The site on this anti-sigma factor antagonist from Actinomycetes posed a problem of mixed chemistry. A helical stretch offered leucine, valine and two alanines, with polar and positively charged residues close by, while neighbouring loops set a phenylalanine among acids. A binder had to cover the nonpolar surface without burying polar groups that had no partner.

Target sequence: MADDFSTDVAQDGDATVIHVRGEIDLATCERLRDAIEPHLGPAQTIVLDLSGVAFMDSSCMDLLVQARGRLTSDGGSLVLRNPSNSARLVLAASQAEDLIEADSEVHRPDSN

Starting binder, an 84-residue minibinder: SSYSIADVLLEVYEEVPEEAKPLAAKILQELQVYAREQGLYPPFDSPEELKKLLKEMVEEGGSEESKKEIIKFAEEEKEELEAQ

Modelled complex:
């Protein structure tokens, strides 16, 4: 049975953008790790685009925290872009909203 | 058109007072996991009733009685979907 989990990789400047779709849970965590692992390296910036993530629970939070730690220790970074509503809830519940990309793309002319 | 359970849960989370958000997030995420484990998934036909029950649950600090009401509502939605 297909669980619609998939990833695609693109470049955005110096950042590697990984578009994740489907569910992030215990069953897919290894596949998410396999998508991230090739891009871990010195001075690398990884952006996980979560706009297509229909469901997320806390099963992969250790993976994400460890990946960020590895990247930041070597001068890089890992951020989450466009978290879906499910992802936003689990990030809030895990006190991990600091993984979310700084809100530079939501630039409102009169918001301040 | 139809709302997912995650849509409703996040709307409730965003509407609670800032001081209540850490507890609300934990309560609401637990329900998201339960709903998925029980096969209770979108679409919901009556998101406003679910939203009301969720807000009451959060305001009561996740009381056992309000959790039971949410679970019962979710089970009734599942039964309705399976009857279709």

The starting design met the site with two helices. The first lay along the target's N85, S86, R88, L89 and A92, and the second ran from its A93 past L89 to F55, E23 and D25.

Every verdict on binding came from a predicted interface, so structures and outcomes alike were computed, not measured. Each candidate was compared with its parent, the best design up to that point.

## Candidate 1

Three binder mutations, A to G at position 25, Q to F at 29 and Q to H at 38, gave a far poorer predicted binder. The parent's A25 had rested against the target's A92 and A93, and its Q29 against L89, V90 and A93; Q38 had no regular partner. The candidate could not be placed reliably. Glycine may have weakened the helix, or phenylalanine crowded the interface.

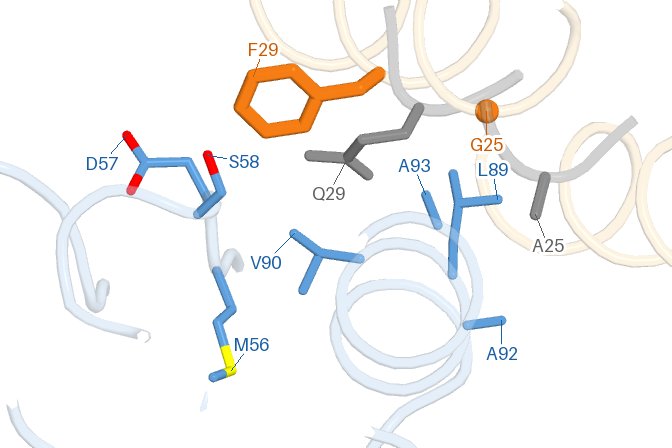
Q to F at 29 and A to G at 25 near the target's L89, V90, A92 and A93, with old side chains gray, new ones orange and target residues blue. These views use one predicted model apiece and draw its polar contacts as dashes; the text follows the consensus of the predictions, so the two can differ.

## Candidate 2

Changing A to V at position 6, L to E at 10 and V to K at 33 was predicted to destabilize the complex severely. The binder's A6 and L10 had covered the target's N85, S86 and R88, while V33 grazed F55 and D57. No dependable binding mode emerged. Two nonpolar side chains had become charged, which may have made them costly to bury.

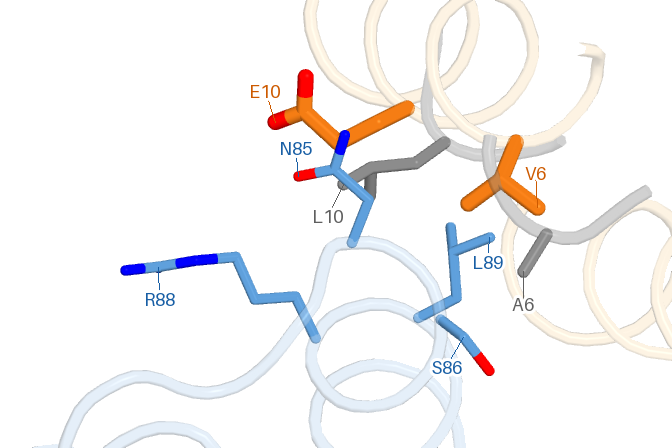
L to E at 10 and A to V at 6, with the target's N85, S86, R88 and L89.

## Candidate 3

L to F at position 28 was predicted to be harmless, but no improvement. Leucine had sat against the target's L89, whereas the ring only brushed it, and the binder's Q32 also lost touch with L89. Thinner contact here seemed tolerable, and the parent was kept.

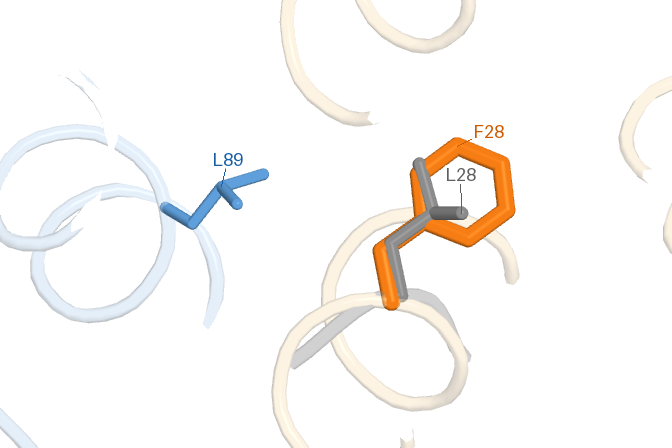
L to F at 28, with the target's L89.

## Candidate 4

With A to S at position 6, D to P at 7 and L to V at 28, the candidate came out behind in the prediction. These positions had held the target's N85, S86 and L89, and the new arrangement was uncertain. Proline could not reproduce the hydrogen bond from the binder's D7 to N85 and may have distorted helix 1, though its share of the loss was unknown.

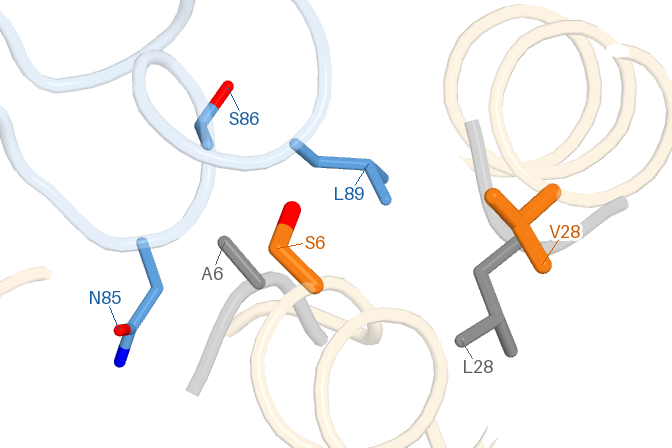
A to S at 6 and L to V at 28, with the target's N85, S86 and L89.

## Candidate 5

A to L at position 6, Y to F at 13 and R to K at 36 were together predicted to diminish binding sharply. In the parent, A6 had touched the target's N85 and S86, Y13 had met A92, and R36 had lain against F55 while forming salt bridges with E23 and D25. No trustworthy placement was found. Two mutations were conservative, which cast some suspicion on the extra bulk at 6.

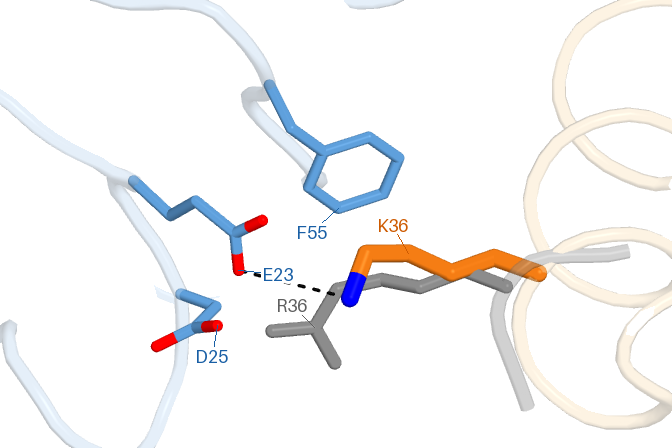
R to K at 36, with the target's E23, D25 and F55.

## Candidate 6

On its own, L to I at position 28 was predicted to be very harmful. The leucine had contacted the target's L89, but its isomer left the complex without a well-defined arrangement. Since phenylalanine had been tolerated, size was an unlikely cause. Isoleucine branches at the beta carbon, as does the valine of candidate 4, and that shape may have fitted this helical position badly.

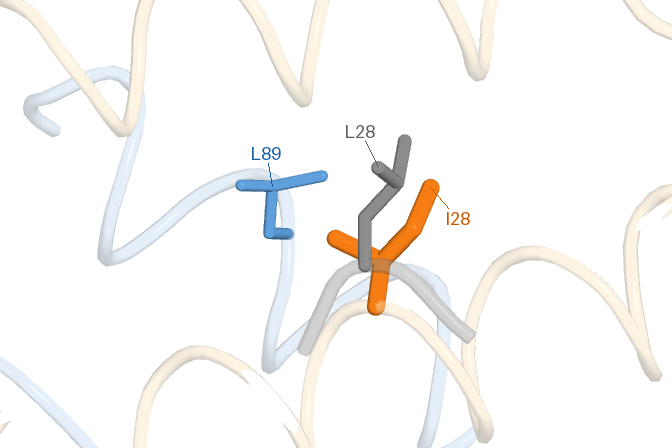
L to I at 28, with the target's L89.

## Candidate 7

The pair A to F at position 6 and A to I at 25 fell far behind in the prediction. Both alanines had sat directly against the target, the first at N85 and S86, the second at A92 and A93. The modelled docking became unreliable, perhaps because one or both larger side chains held the helices apart.

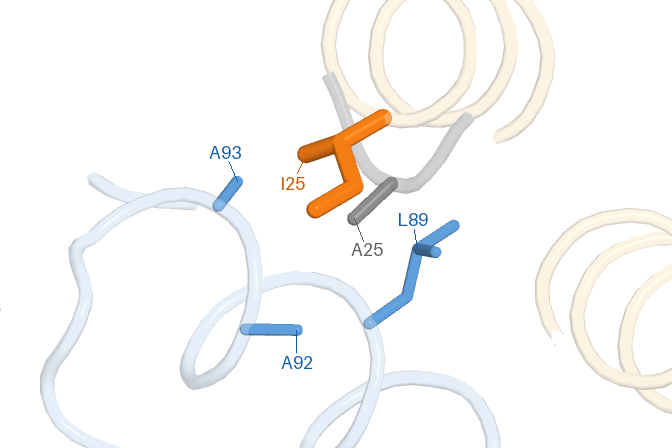
A to I at 25, with the target's L89, A92 and A93.

## Candidate 8

A much poorer predicted binder resulted from A to L at position 25, Q to V at 29 and R to G at 36. These positions had spanned the target from A92 and A93, through L89 and V90, to E23, D25 and F55. The new contacts could not be established, but glycine had no means of replacing arginine's salt bridges, and leucine may have been too large.

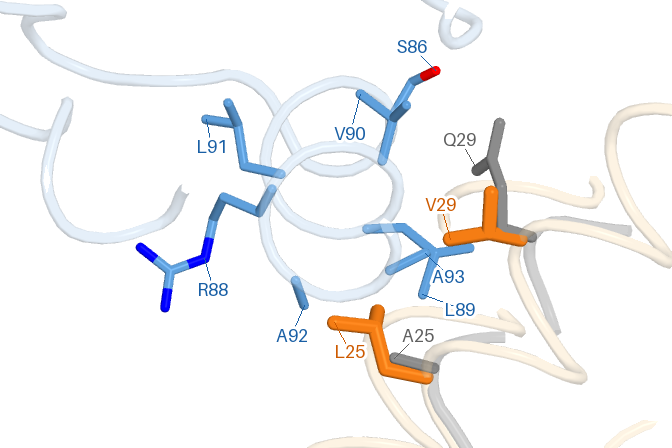
Q to V at 29 and A to L at 25, laid onto the earlier design's pose, with the target's L89, V90, A92 and A93.

## Candidate 9

A to E at position 6 with Y to F at 13 was predicted to destabilize the complex. The binder's F13 kept the contact with the target's A92 and added L89, but E6 only skimmed N85 and S86, and the binder's Q32 lost L89. The loosened fit at 6 was the more plausible cause, although neither mutation was tested alone.

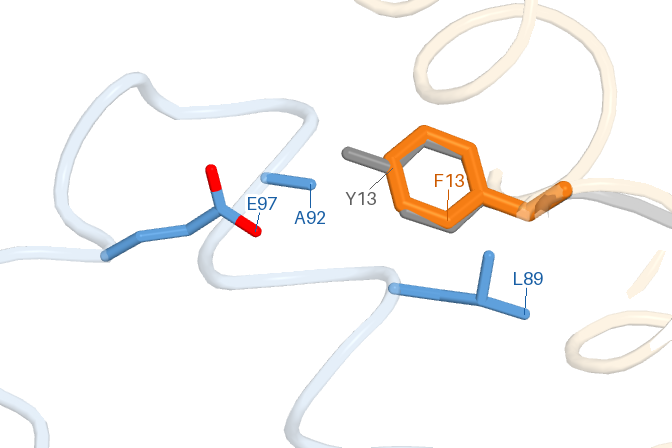
Y to F at 13, with the target's L89, A92 and E97.

## Candidate 10

Mutating E to Q at position 14, A to V at 25 and R to M at 36 was predicted to diminish binding greatly. The candidate found no clear position on the target. Neutral side chains had replaced the partners of the target's R88, E23 and D25, while valine added bulk opposite A92 and A93. Either effect could have contributed.

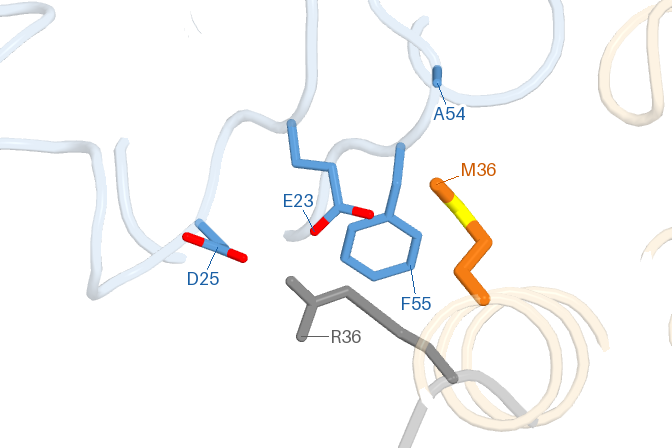
R to M at 36, laid onto the earlier design's pose, with the target's E23, D25 and F55.

## Candidate 11

E to K at position 14, A to W at 25 and R to Y at 36 left the candidate far behind in the prediction. Its placement was again doubtful. On the parent's geometry, lysine would have faced the like charge of the target's R88, tryptophan would have crowded A92 and A93, and tyrosine would have offered E23 and D25 no charge.

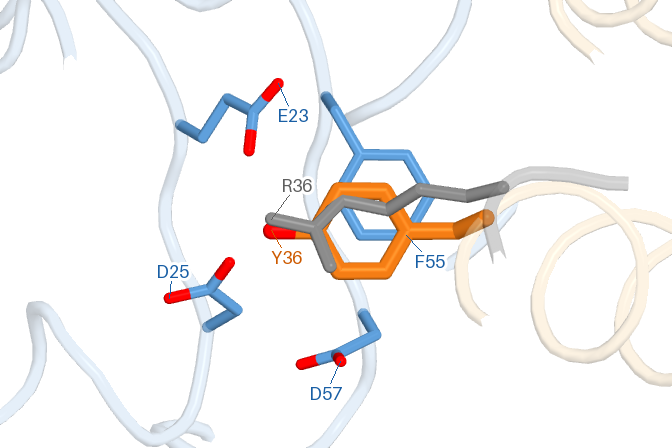
R to Y at 36, laid onto the earlier design's pose, with the target's E23, D25, F55 and D57.

## Candidate 12

Together, L to A at position 10 and A to R at 25 were predicted to be strongly harmful. No credible docked structure resulted. The first mutation removed much of the side chain covering the target's N85 and R88, and the second put a long, charged one where a methyl group had met A92 and A93.

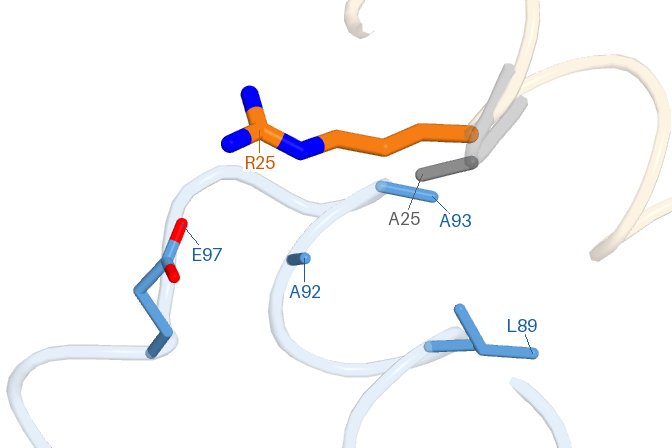
A to R at 25, with the target's L89, A92, A93 and E97.

## Candidate 13

The single mutation A to T at position 6 made a poorer predicted binder. Alanine had touched both N85 and S86 of the target, but threonine touched only S86. Even modest branching apparently disturbed the close approach of helix 1.

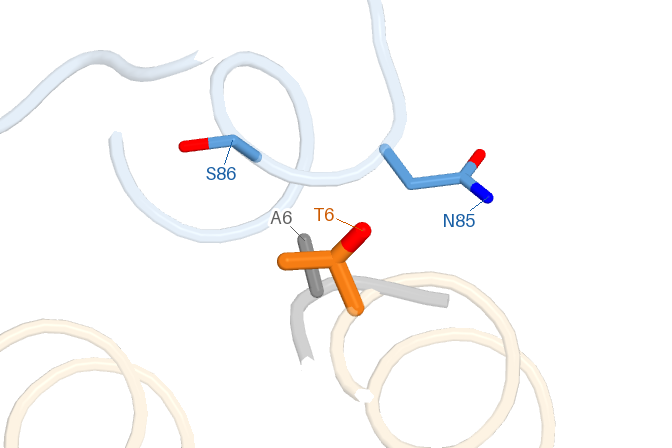
A to T at 6, with the target's N85 and S86.

## Candidate 14

P to L at position 22 was predicted to boost binding, and this candidate became the parent. Proline had made no lasting contact, whereas leucine reached the target's A93 and Q95. The binder's Y13 also gained contact with L89, and its K26 with A93. Leucine probably helped by extending the buried surface at the edge of the site.

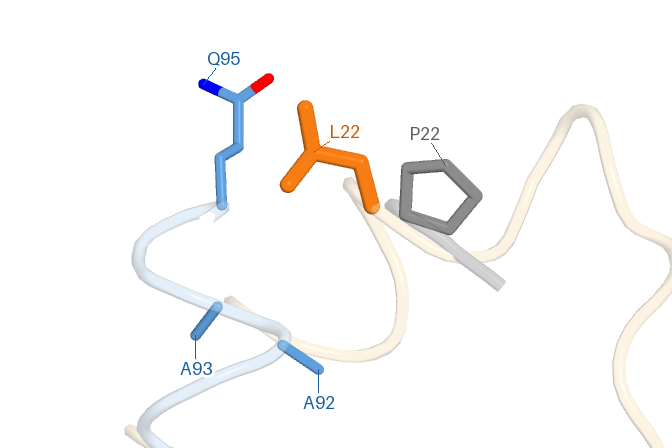
P to L at 22, with the target's A92, A93 and Q95.

## Candidate 15

R to V at position 36 was predicted to destabilize the complex substantially. Valine still touched the target's F55, but the salt bridges to E23 and D25 were gone. This isolated mutation suggested that nonpolar contact could not substitute for a long, positively charged side chain beside those acids.

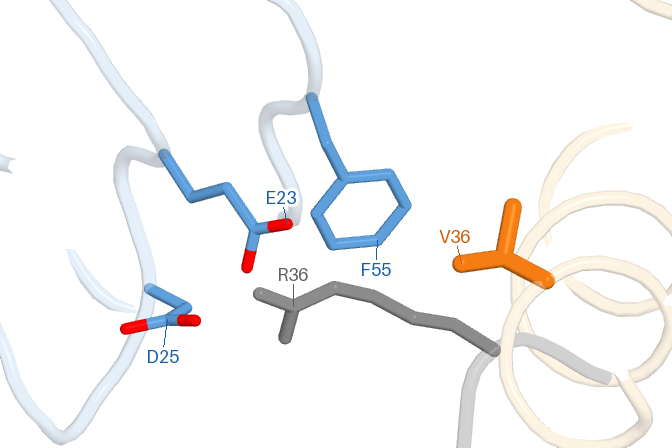
R to V at 36, with the target's E23, D25 and F55.

## Candidate 16

L to Y at position 10 and Q to M at 29 came out ahead in the prediction, and both were carried forward. Tyrosine kept the target's N85 and R88 and added L89. Methionine kept V90 and A93 but gave up L89 and the hydrogen bond that glutamine made to the M56 backbone in this parent. The binder's Q32 took up a bond to that backbone, while its A6 lost N85. Broader coverage at 10 or a better nonpolar match at 29 could have explained the gain.

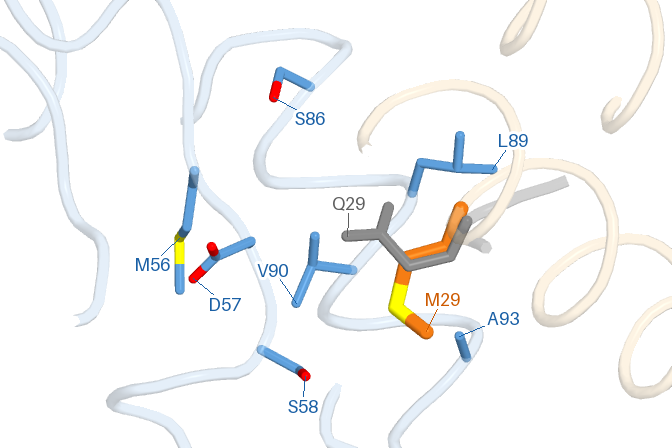
Q to M at 29, with the target's M56, L89, V90 and A93.

## Candidate 17

A to Q at position 25 produced a far poorer predicted binder. The snug contact with the target's A92 and A93 gave way to an unresolved binding mode. Here position 25 was changed alone, supporting the inference that it had little room for a larger side chain.

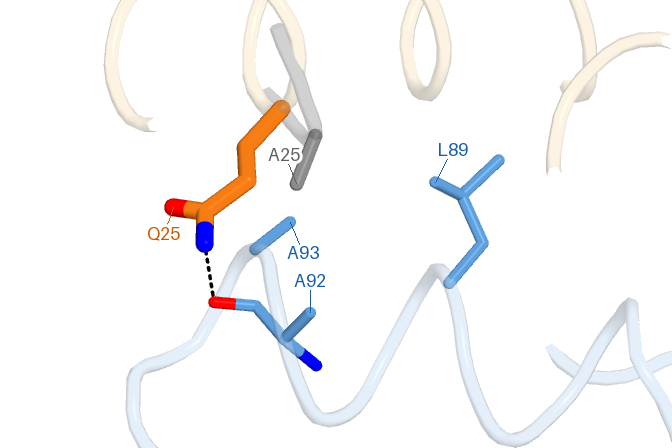
A to Q at 25, with the target's L89, A92 and A93.

## Candidate 18

R to K at position 36, E to K at 56 and A to L at 74 were jointly predicted to be helpful, and all were kept. The binder's K36 retained the target's F55 and the salt bridge to E23, but not the one to D25. Its M29 gained L89, and its Q32 lost the bond to the target's M56. Binder positions 56 and 74, in helices 3 and 4, had no consistent target contact before or after. The contacts did not explain the gain, though lysine at 36 was evidently acceptable in this background.

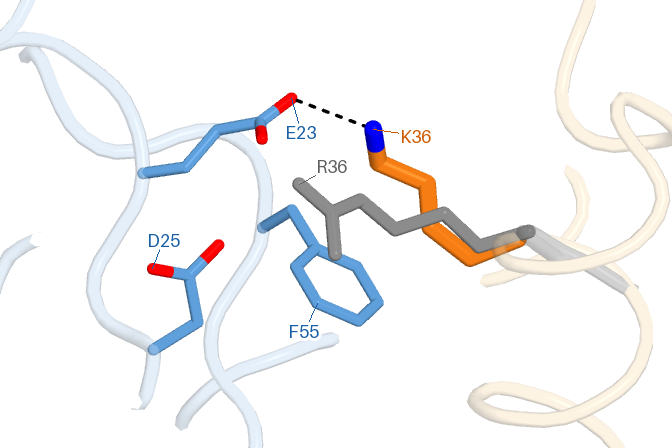
R to K at 36, with the target's E23, D25 and F55.

## What the target wanted

Candidate 18 was the best overall, a far better predicted binder than the start, with a confidently modelled interface. It carried L22, Y10, M29, K36, K56 and L74.

Final binder: SSYSIADVLYEVYEEVPEEAKLLAAKILMELQVYAKEQGLYPPFDSPEELKKLLKKMVEEGGSEESKKEIIKFLEEEKEELEAQ

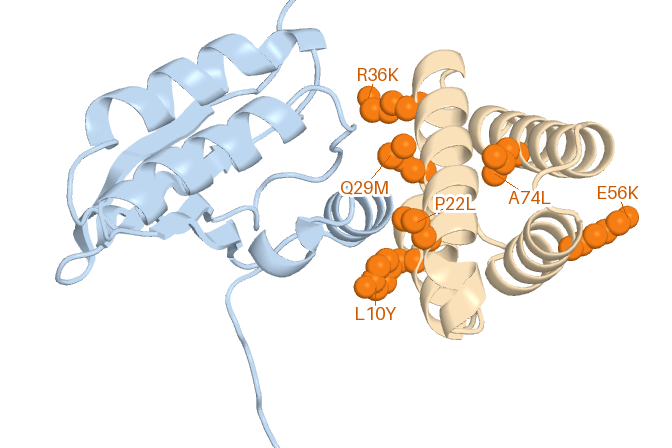
The whole final complex, with the target pale blue, the binder pale orange and side chains that differ from the start as orange spheres.

The predictions favored a largely nonpolar collar around the target's L89, formed by the binder's L9, Y10, Y13, L28 and M29, with leucine at 22 extending the interface to A93 and Q95. Tyrosine at 10 and methionine at 29 were supported only as a pair, and position 28 accepted leucine or phenylalanine. Alanine was preferred at binder positions 6 and 25, where the helices came close together.

At the polar margins, the best model retained hydrogen bonds from the binder's D7 to the target's N85 and from its Q32 to S86, though neither was tested alone. Position 36 called for a long, positive side chain, arginine or lysine, that could lie against the target's F55 and reach E23. The predictions argued against extra bulk at 6 or 25, beta branching at 28 and loss of the charge at 36.